How does a small protein hold on to a surface where greasy side chains sit right beside charged ones? The site here, on a CoA-binding protein from Undibacterium, poses that problem: a helix displays valine and leucine among glutamate and arginines, next to loops of mixed character. A 90-residue minibinder meets it mainly with two helices.

Target sequence: MSDQIRSCNAAPDPVLCCLQQAKTIAVVGFSANPERPSHYVAAYLADQGYKVIPVNPGLAGQIWRGQMIVRDLSEASATGPVDIVDVFRQADAVPAITEAAIANGAGCLWLQSGIVHAGAAETARSAGLLVVMDACLMVEHRLRAARIH

Starting binder: SLSYPLTGEQREREERFRRYFRRVIRELREEYRRLGRSREEARETGLEILRVFFAFYFPPYAGGEEPDPRYREYLRRLYDEMERELERRI

Here is the predicted structure of the unmutated complex.
Amino acid sequence: MSDQIRSCNAAPDPVLCCLQQAKTIAVVGFSANPERPSHYVAAYLADQGYKVIPVNPGLAGQIWRGQMIVRDLSEASATGPVDIVDVFRQADAVPAITEAAIANGAGCLWLQSGIVHAGAAETARSAGLLVVMDACLMVEHRLRAARIH
Amino acid sequence: SLSYPLTGEQREREERFRRYFRRVIRELREEYRRLGRSREEARETGLEILRVFFAFYFPPYAGGEEPDPRYREYLRRLYDEMERELERRI
Repeated sequence: MSDQIRSCNAAPDPVLCCLQQAKTIAVVGFSANPERPSHYVAAYLADQGYKVIPVNPGLAGQIWRGQMIVRDLSEASATGPVDIVDVFRQADAVPAITEAAIANGAGCLWLQSGIVHAGAAETARSAGLLVVMDACLMVEHRLRAARIH
Repeated sequence: SLSYPLTGEQREREERFRRYFRRVIRELREEYRRLGRSREEARETGLEILRVFFAFYFPPYAGGEEPDPRYREYLRRLYDEMERELERRI
């Protein structure tokens, strides 16, 4: 369980707390195309020292930066819960991803820029997850980088 | 500025972007001031963020599918407006 990340809900800056504490990030909707946000944000996070687990059933089995691309969050969580589930999927895919994040003990559900699903966000919050919605993980990290590393 | 009949969803998306980017500008200015870095460094970082993030947030701007070229042109002018807002606020 990522209880340390979930505790960030009580912090003055929950995002800073999360980014300071997190070690593993699952990128749901990872793309092999470096021009796509789900690729270049993942690359940025890997460059910052996070363990980035790419999730895309169409790419499953391939290796990206020493990490196996996995089919789903269950596989991403095979060695323990991930700290952040970073979602680049359209809003209608979000409820199923939210349920998987909860079931696999994730600490944070992060719905990337332009992805809004109030119902799924409330479900995750009620389960205790830190929820960030309609925000870019790379941007939020850059704003705080001196305080994280 | 160029007028375009935005859908309700497009209008709401633009309003969310403006709120988010305005917060980005404020926090970037505060962080760079705290670190003793120049406003010019903050401005350069803000422009880099805008360039990448705008394309992320508005796929038609980045060459995504959009049948109405007037909307893509509207987005180009919105981008220019956001640059000017950054320069004013940073």

Every structure and every verdict on binding below is computed rather than measured. Each design alters the best design so far, and its substitutions carry forward only if it ranks higher. Residues belong to the binder unless identified as the target's.

## Design 1: R16E

Arg16, on helix 1, forms a salt bridge with the target's Asp134. Is the R16E variant predicted to be a stronger or weaker binder than the start?

Result: Neither, about on par with it. Glu16 puts a negative charge beside the aspartate at no clear cost, suggesting that the bridge is dispensable.

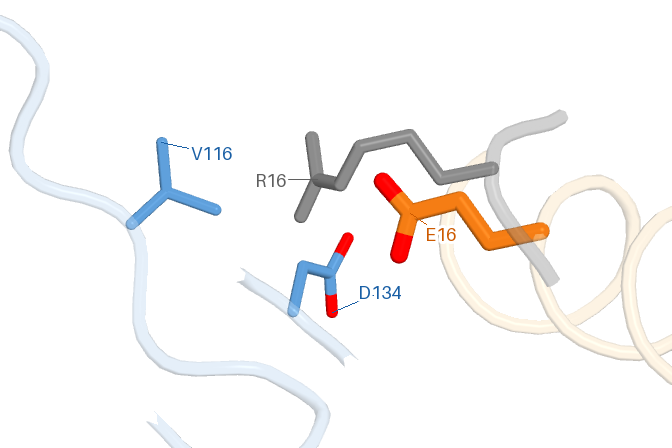
R16E beside the target's Val116 and Asp134, with the old side chain gray, the new one orange and target residues blue. Only one of the repeated predictions is pictured each time, with dashes for its possible hydrogen bonds; a bond that most other predictions lack is treated as absent in the text.

## Design 2: E27R+L28Q

Glu27 and Leu28, on helix 1, both rest against the target's Leu143, with Glu27 also near its Glu140. Is predicted binding gained or reduced with E27R+L28Q?

Result: Greatly reduced. No reliable bound structure emerges. Losing a leucine pairing is a plausible cause, but either substitution could be responsible.

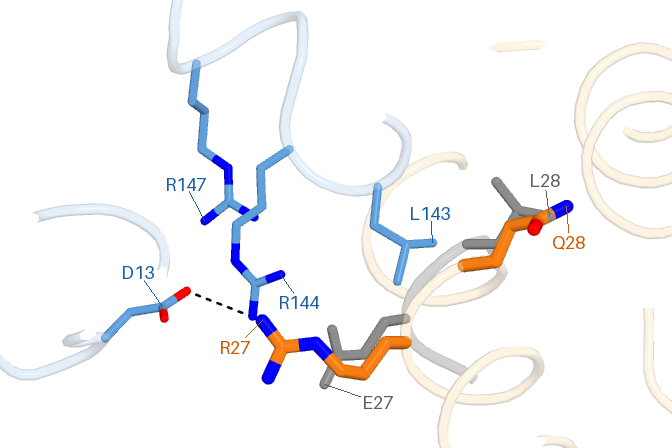
E27R+L28Q with the target's Asp13, Leu143, Arg144 and Arg147.

## Design 3: R34V

Arg34, on helix 1, lies near another positive charge, the target's Arg147. Would R34V be expected to weaken binding or strengthen it?

Result: Probably neither; roughly equal. Val34 makes no lasting contact, Leu35 leaves the target's Ala146, and Phe56 reaches the target's Val41. Any repulsion between the arginines seems minor.

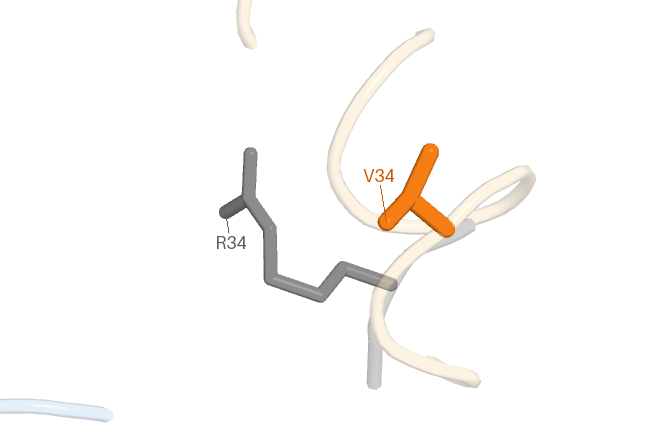
R34V, with the old binder laid onto the new pose and no target residue close enough to draw.

## Design 4: F56Q

Phe56, on helix 2, nestles among the target's Pro37, Phe88, Gln112, Ser113 and Cys136. How should the F56Q variant rank against the best design so far in predicted binding?

Result: Above it, so F56Q carries forward. Gln56 still touches the target's Pro37, Ser113 and Cys136, and hydrogen-bonds to the serine. Val52's backbone also bonds to the target's Tyr40. This partly polar recess may suit an amide better than a ring.

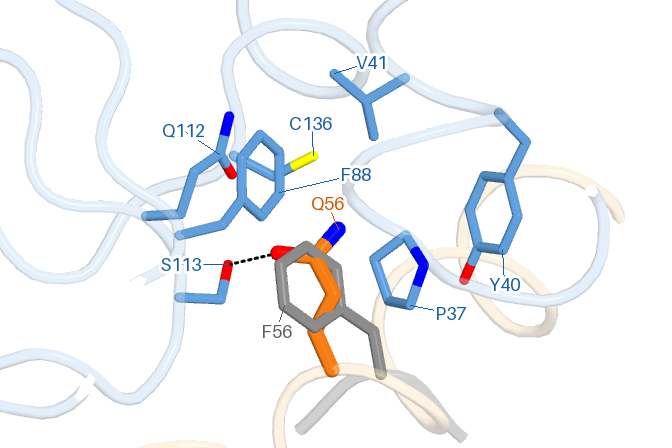
F56Q among target residues including Pro37, Tyr40, Phe88, Ser113 and Cys136.

## Design 5: E31I

Glu31, on helix 1, makes a salt bridge with the target's Arg147. Does the E31I variant lose or gain predicted affinity?

Result: Neither gain nor loss. Ile31 settles on the target's Leu143, while Val24 lets go of that leucine and Leu35 leaves the target's Ala146. New hydrophobic contact may offset the losses.

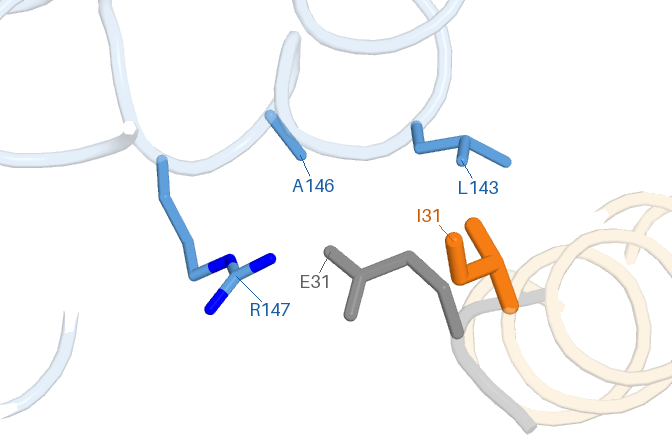
E31I with the target's Leu143, Ala146 and Arg147.

## Design 6: R16H+R34W

Arg16 pairs with the target's Asp134, and Arg34 sits near the target's Arg147. Is the R16H+R34W variant predicted to bind less or more avidly?

Result: Far less avidly. His16 leans on the aspartate, Trp34 finds no steady partner, and Leu35 slips off the target's Ala146. Earlier designs shed the same interactions harmlessly, so the contacts don't explain this drop.

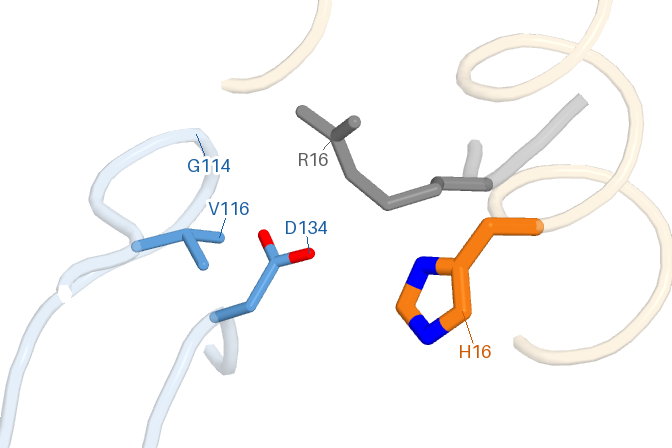
R16H with the target's Gly114, Val116 and Asp134.

## Design 7: F53W

Phe53, on helix 2, lies against the target's Val139. Is the F53W variant modelled as a stronger or weaker binder?

Result: Neither, about on par. Trp53 instead meets the target's Ser113, Ala135 and Cys136, and Val52 loses its backbone hydrogen bond. There appears to be room for a larger ring, but no reward.

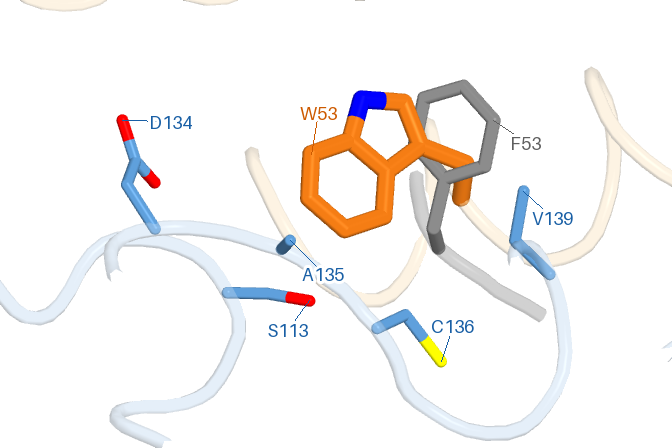
F53W with the target's Ser113, Asp134, Ala135, Cys136 and Val139.

## Design 8: R16N+L35V

Along helix 1, Arg16 bridges to the target's Asp134 and Leu35 touches the target's Ala146. Is computed binding gained or reduced with R16N+L35V?

Result: Reduced. Asn16 only grazes the aspartate, and Val35 has no consistent contact. Shorter side chains may loosen the helix's hold, though both original interactions have proved expendable elsewhere.

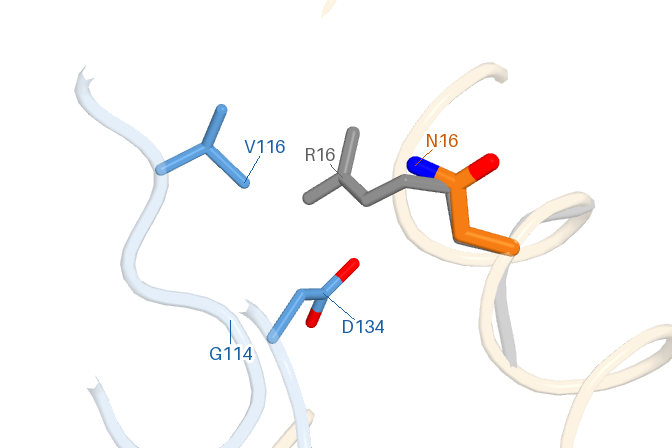
R16N with the target's Gly114, Val116 and Asp134.

## Design 9: Q56R

Gln56 fits against the target's Pro37, Ser113 and Cys136, hydrogen-bonding to the serine. Would Q56R make predicted binding weaker or stronger?

Result: Much weaker, most likely. Arg56 keeps only the proline contact, Val52 loses its backbone bond, and Val24 leaves the target's Leu143. A long, charged side chain probably fits this recess poorly.

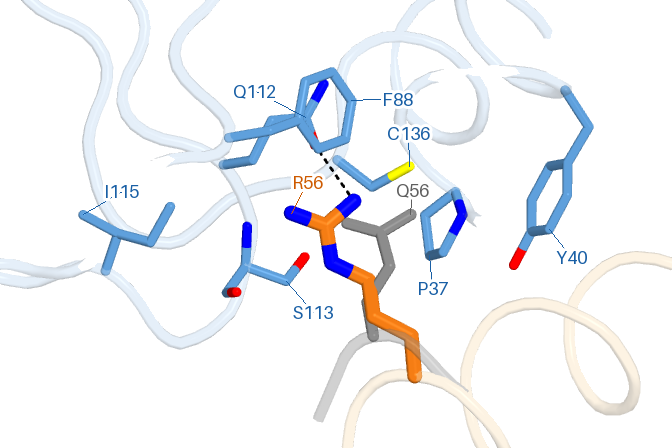
Q56R among target residues including Pro37, Tyr40, Ser113 and Cys136.

## Design 10: I49R

Ile49, on helix 2, presses on the target's Val139. Where should the I49R variant rank in modelled binding against the best design so far?

Result: Far below it. The binder can no longer be placed with confidence. The likely trouble is forcing a charge onto a hydrophobic patch.

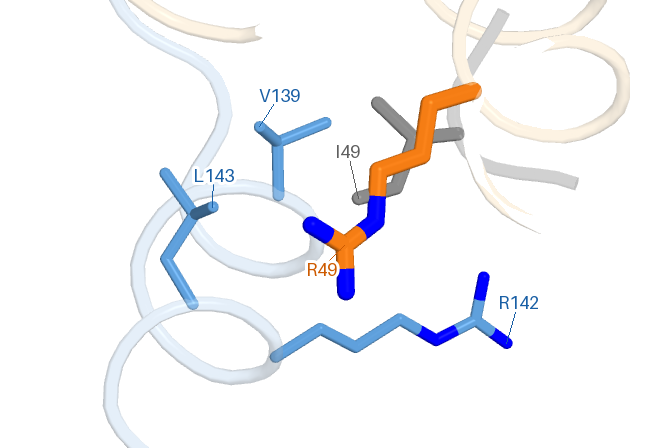
I49R with the target's Val139, Arg142 and Leu143.

## Design 11: I49F+F53S

Ile49 and Phe53, a helical turn apart, share the target's Val139. Does predicted affinity fall or rise with I49F+F53S?

Result: It rises, and both substitutions join F56Q. Phe49 spans the target's Val139, Arg142 and Leu143, while Ser53 just brushes the valine. Arg13, Arg16 and Val24 pick up the target's Gly114, Val116 and Val139 respectively, although Val52 and Gln56 lose their hydrogen bonds. Shifting the bulk along the helix may cover the patch better, but neither substitution can be credited alone.

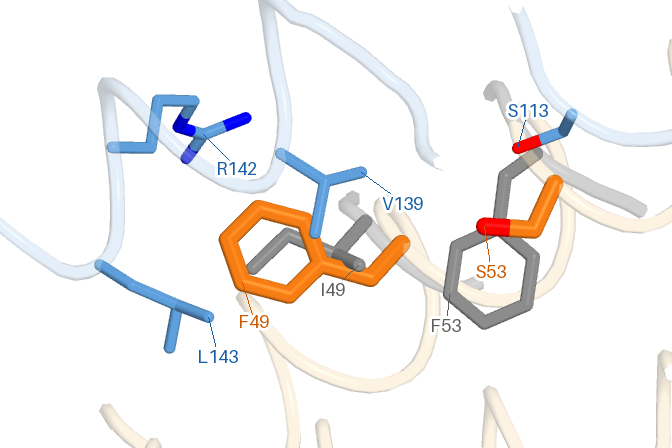
I49F+F53S with the target's Ser113, Val139, Arg142 and Leu143.

## Design 12: F49Y+Q56F

Phe49 covers the target's Val139, Arg142 and Leu143, and Gln56 meets the target's Pro37, Ser113 and Cys136. Is the F49Y+Q56F variant expected to bind less or more avidly?

Result: Far less avidly. Tyr49 keeps the same partners, while Phe56 trades the target's Cys136 for its Phe88. Tyr20 and Tyr57 each give up some contact. Undoing the favorable F56Q probably contributes, and the added hydroxyl may too.

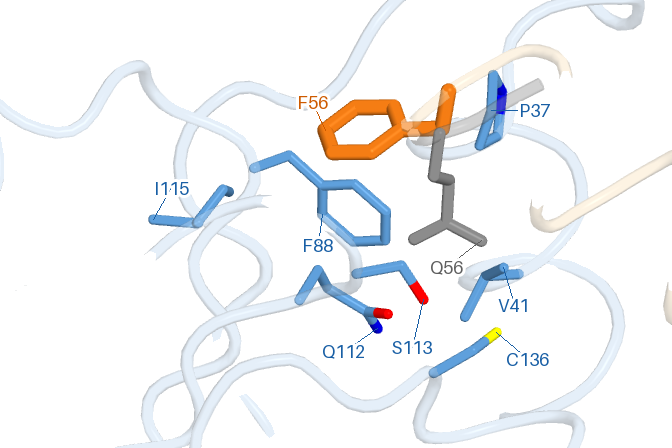
Q56F among target residues including Pro37, Phe88, Ser113 and Cys136.

## Design 13: R23Y+F49M

Arg23, on helix 1, bridges to the target's Glu140 near its Arg144, and Phe49 covers the patch around the target's Val139. Is the R23Y+F49M variant a stronger or weaker binder in the prediction?

Result: Neither, about on par. Tyr23 hydrogen-bonds to the glutamate and touches the target's Leu143. Met49 retains the ring's partners, hinting that hydrophobic reach matters more than aromaticity.

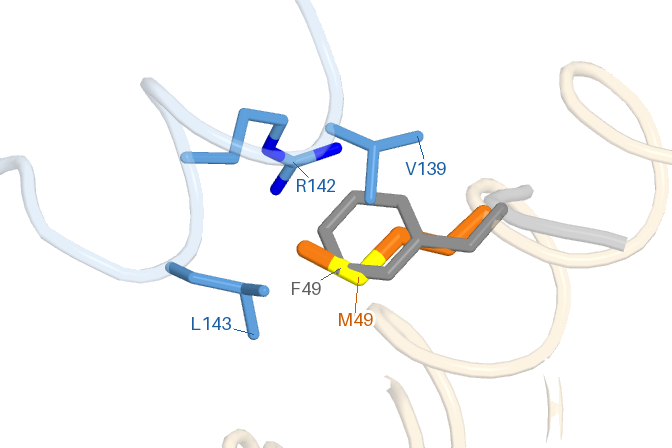
F49M with the target's Val139, Arg142 and Leu143.

## Design 14: R13D+G64S

Arg13, on helix 1, hydrogen-bonds to the backbone of the target's Gly114. Gly64, in a loop, skims the target's Arg36. Is modelled binding gained or reduced with R13D+G64S?

Result: Neither; it's essentially unchanged. Neither new residue holds a contact, so these peripheral interactions probably contribute little.

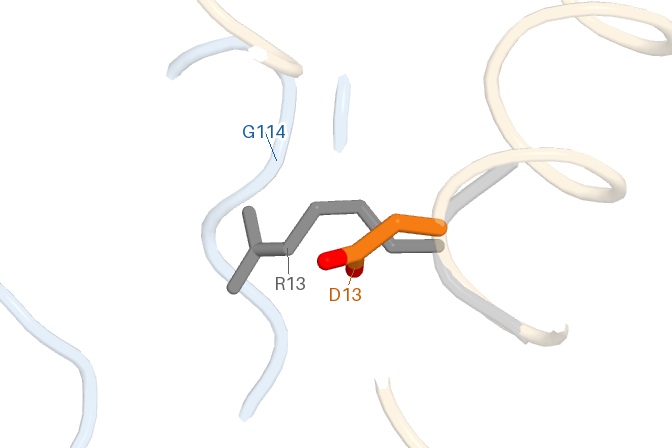
R13D with the target's Gly114.

## Design 15: R16K+E31L

Arg16 touches the target's Val116 and bridges to its Asp134, while Glu31 pairs with the target's Arg147. Would R16K+E31L be expected to weaken binding or strengthen it?

Result: Weaken it sharply, most likely. Lys16 scarcely reaches either partner, and Leu31 turns to the target's Leu143. Tyr20 and Leu35 also lose packing. Each salt bridge looks dispensable singly, so losing both may be the problem, though that remains uncertain.

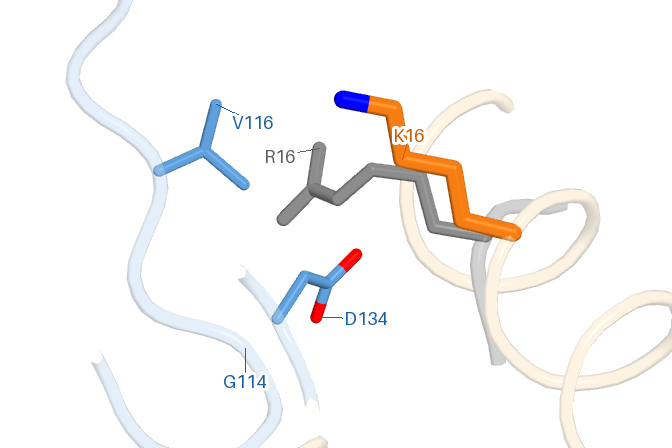
R16K with the target's Gly114, Val116 and Asp134.

## Design 16: G63R

Gly63, on helix 3, has no regular contact with the target. How should the G63R variant rank against the best design so far in predicted binding?

Result: Above it, and G63R is kept. Arg63 lies against the target's Arg36 despite their like charges. Arginines can stack their flat ends, so added contact may outweigh the repulsion; replacing glycine could also steady the helix.

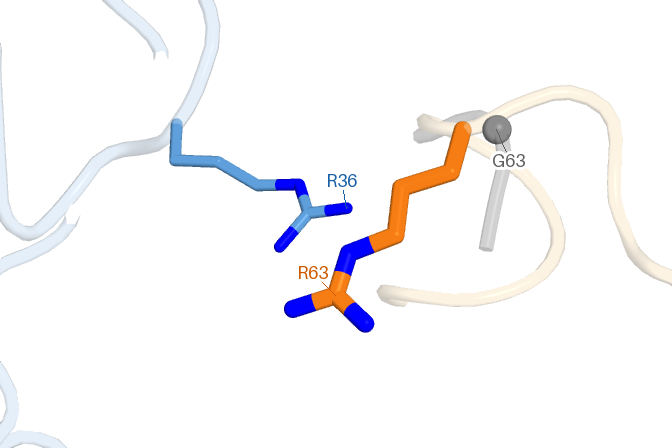
G63R with the target's Arg36.

## Design 17: R23H

Arg23 still pairs with the target's Glu140, close to its Arg144. Is the R23H variant predicted to bind less or more avidly?

Result: About equally avidly. His23 hydrogen-bonds to the glutamate, which apparently serves as well as a salt bridge.

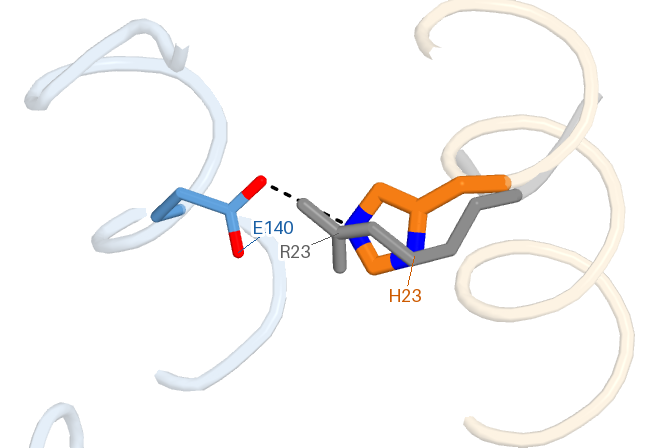
R23H with the target's Glu140.

## What this target wants

The best design overall is design 16, carrying I49F+F53S+F56Q+G63R. It ranks far above the start in predicted binding, with a confidently modelled interface.

Final binder: SLSYPLTGEQREREERFRRYFRRVIRELREEYRRLGRSREEARETGLEFLRVSFAQYFPPYARGEEPDPRYREYLRRLYDEMERELERRI

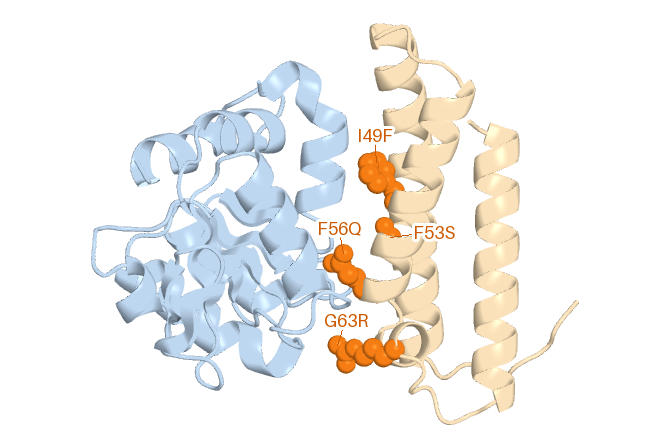
The final complex, with the target pale blue, the binder pale orange and side chains that differ from the start as orange spheres.

The predictions favor hydrophobic cover for the target's Val139 and Leu143, supplied by Val24, Leu28 and a large nonpolar residue at position 49. Phenylalanine does well there alongside a small Ser53, and methionine looks workable. At position 56, by the target's Pro37, Ser113 and Cys136, they prefer neutral, polar glutamine to phenylalanine or arginine. At position 63 they prefer arginine to glycine.

Tyr20 and Tyr57 add packing and hydrogen bonds at the target's Glu140 and Asp134 respectively, and Glu48 pairs with the target's Arg142, though none of these is varied here. The salt bridges at positions 16, 23 and 31 seem individually negotiable.

The predictions warn against arginine at position 49 or 56, and against the pairs E27R+L28Q and F49Y+Q56F. Keeping Arg16 is also prudent: it tolerates a lone charge reversal, yet every double substitution that replaces it lowers predicted binding.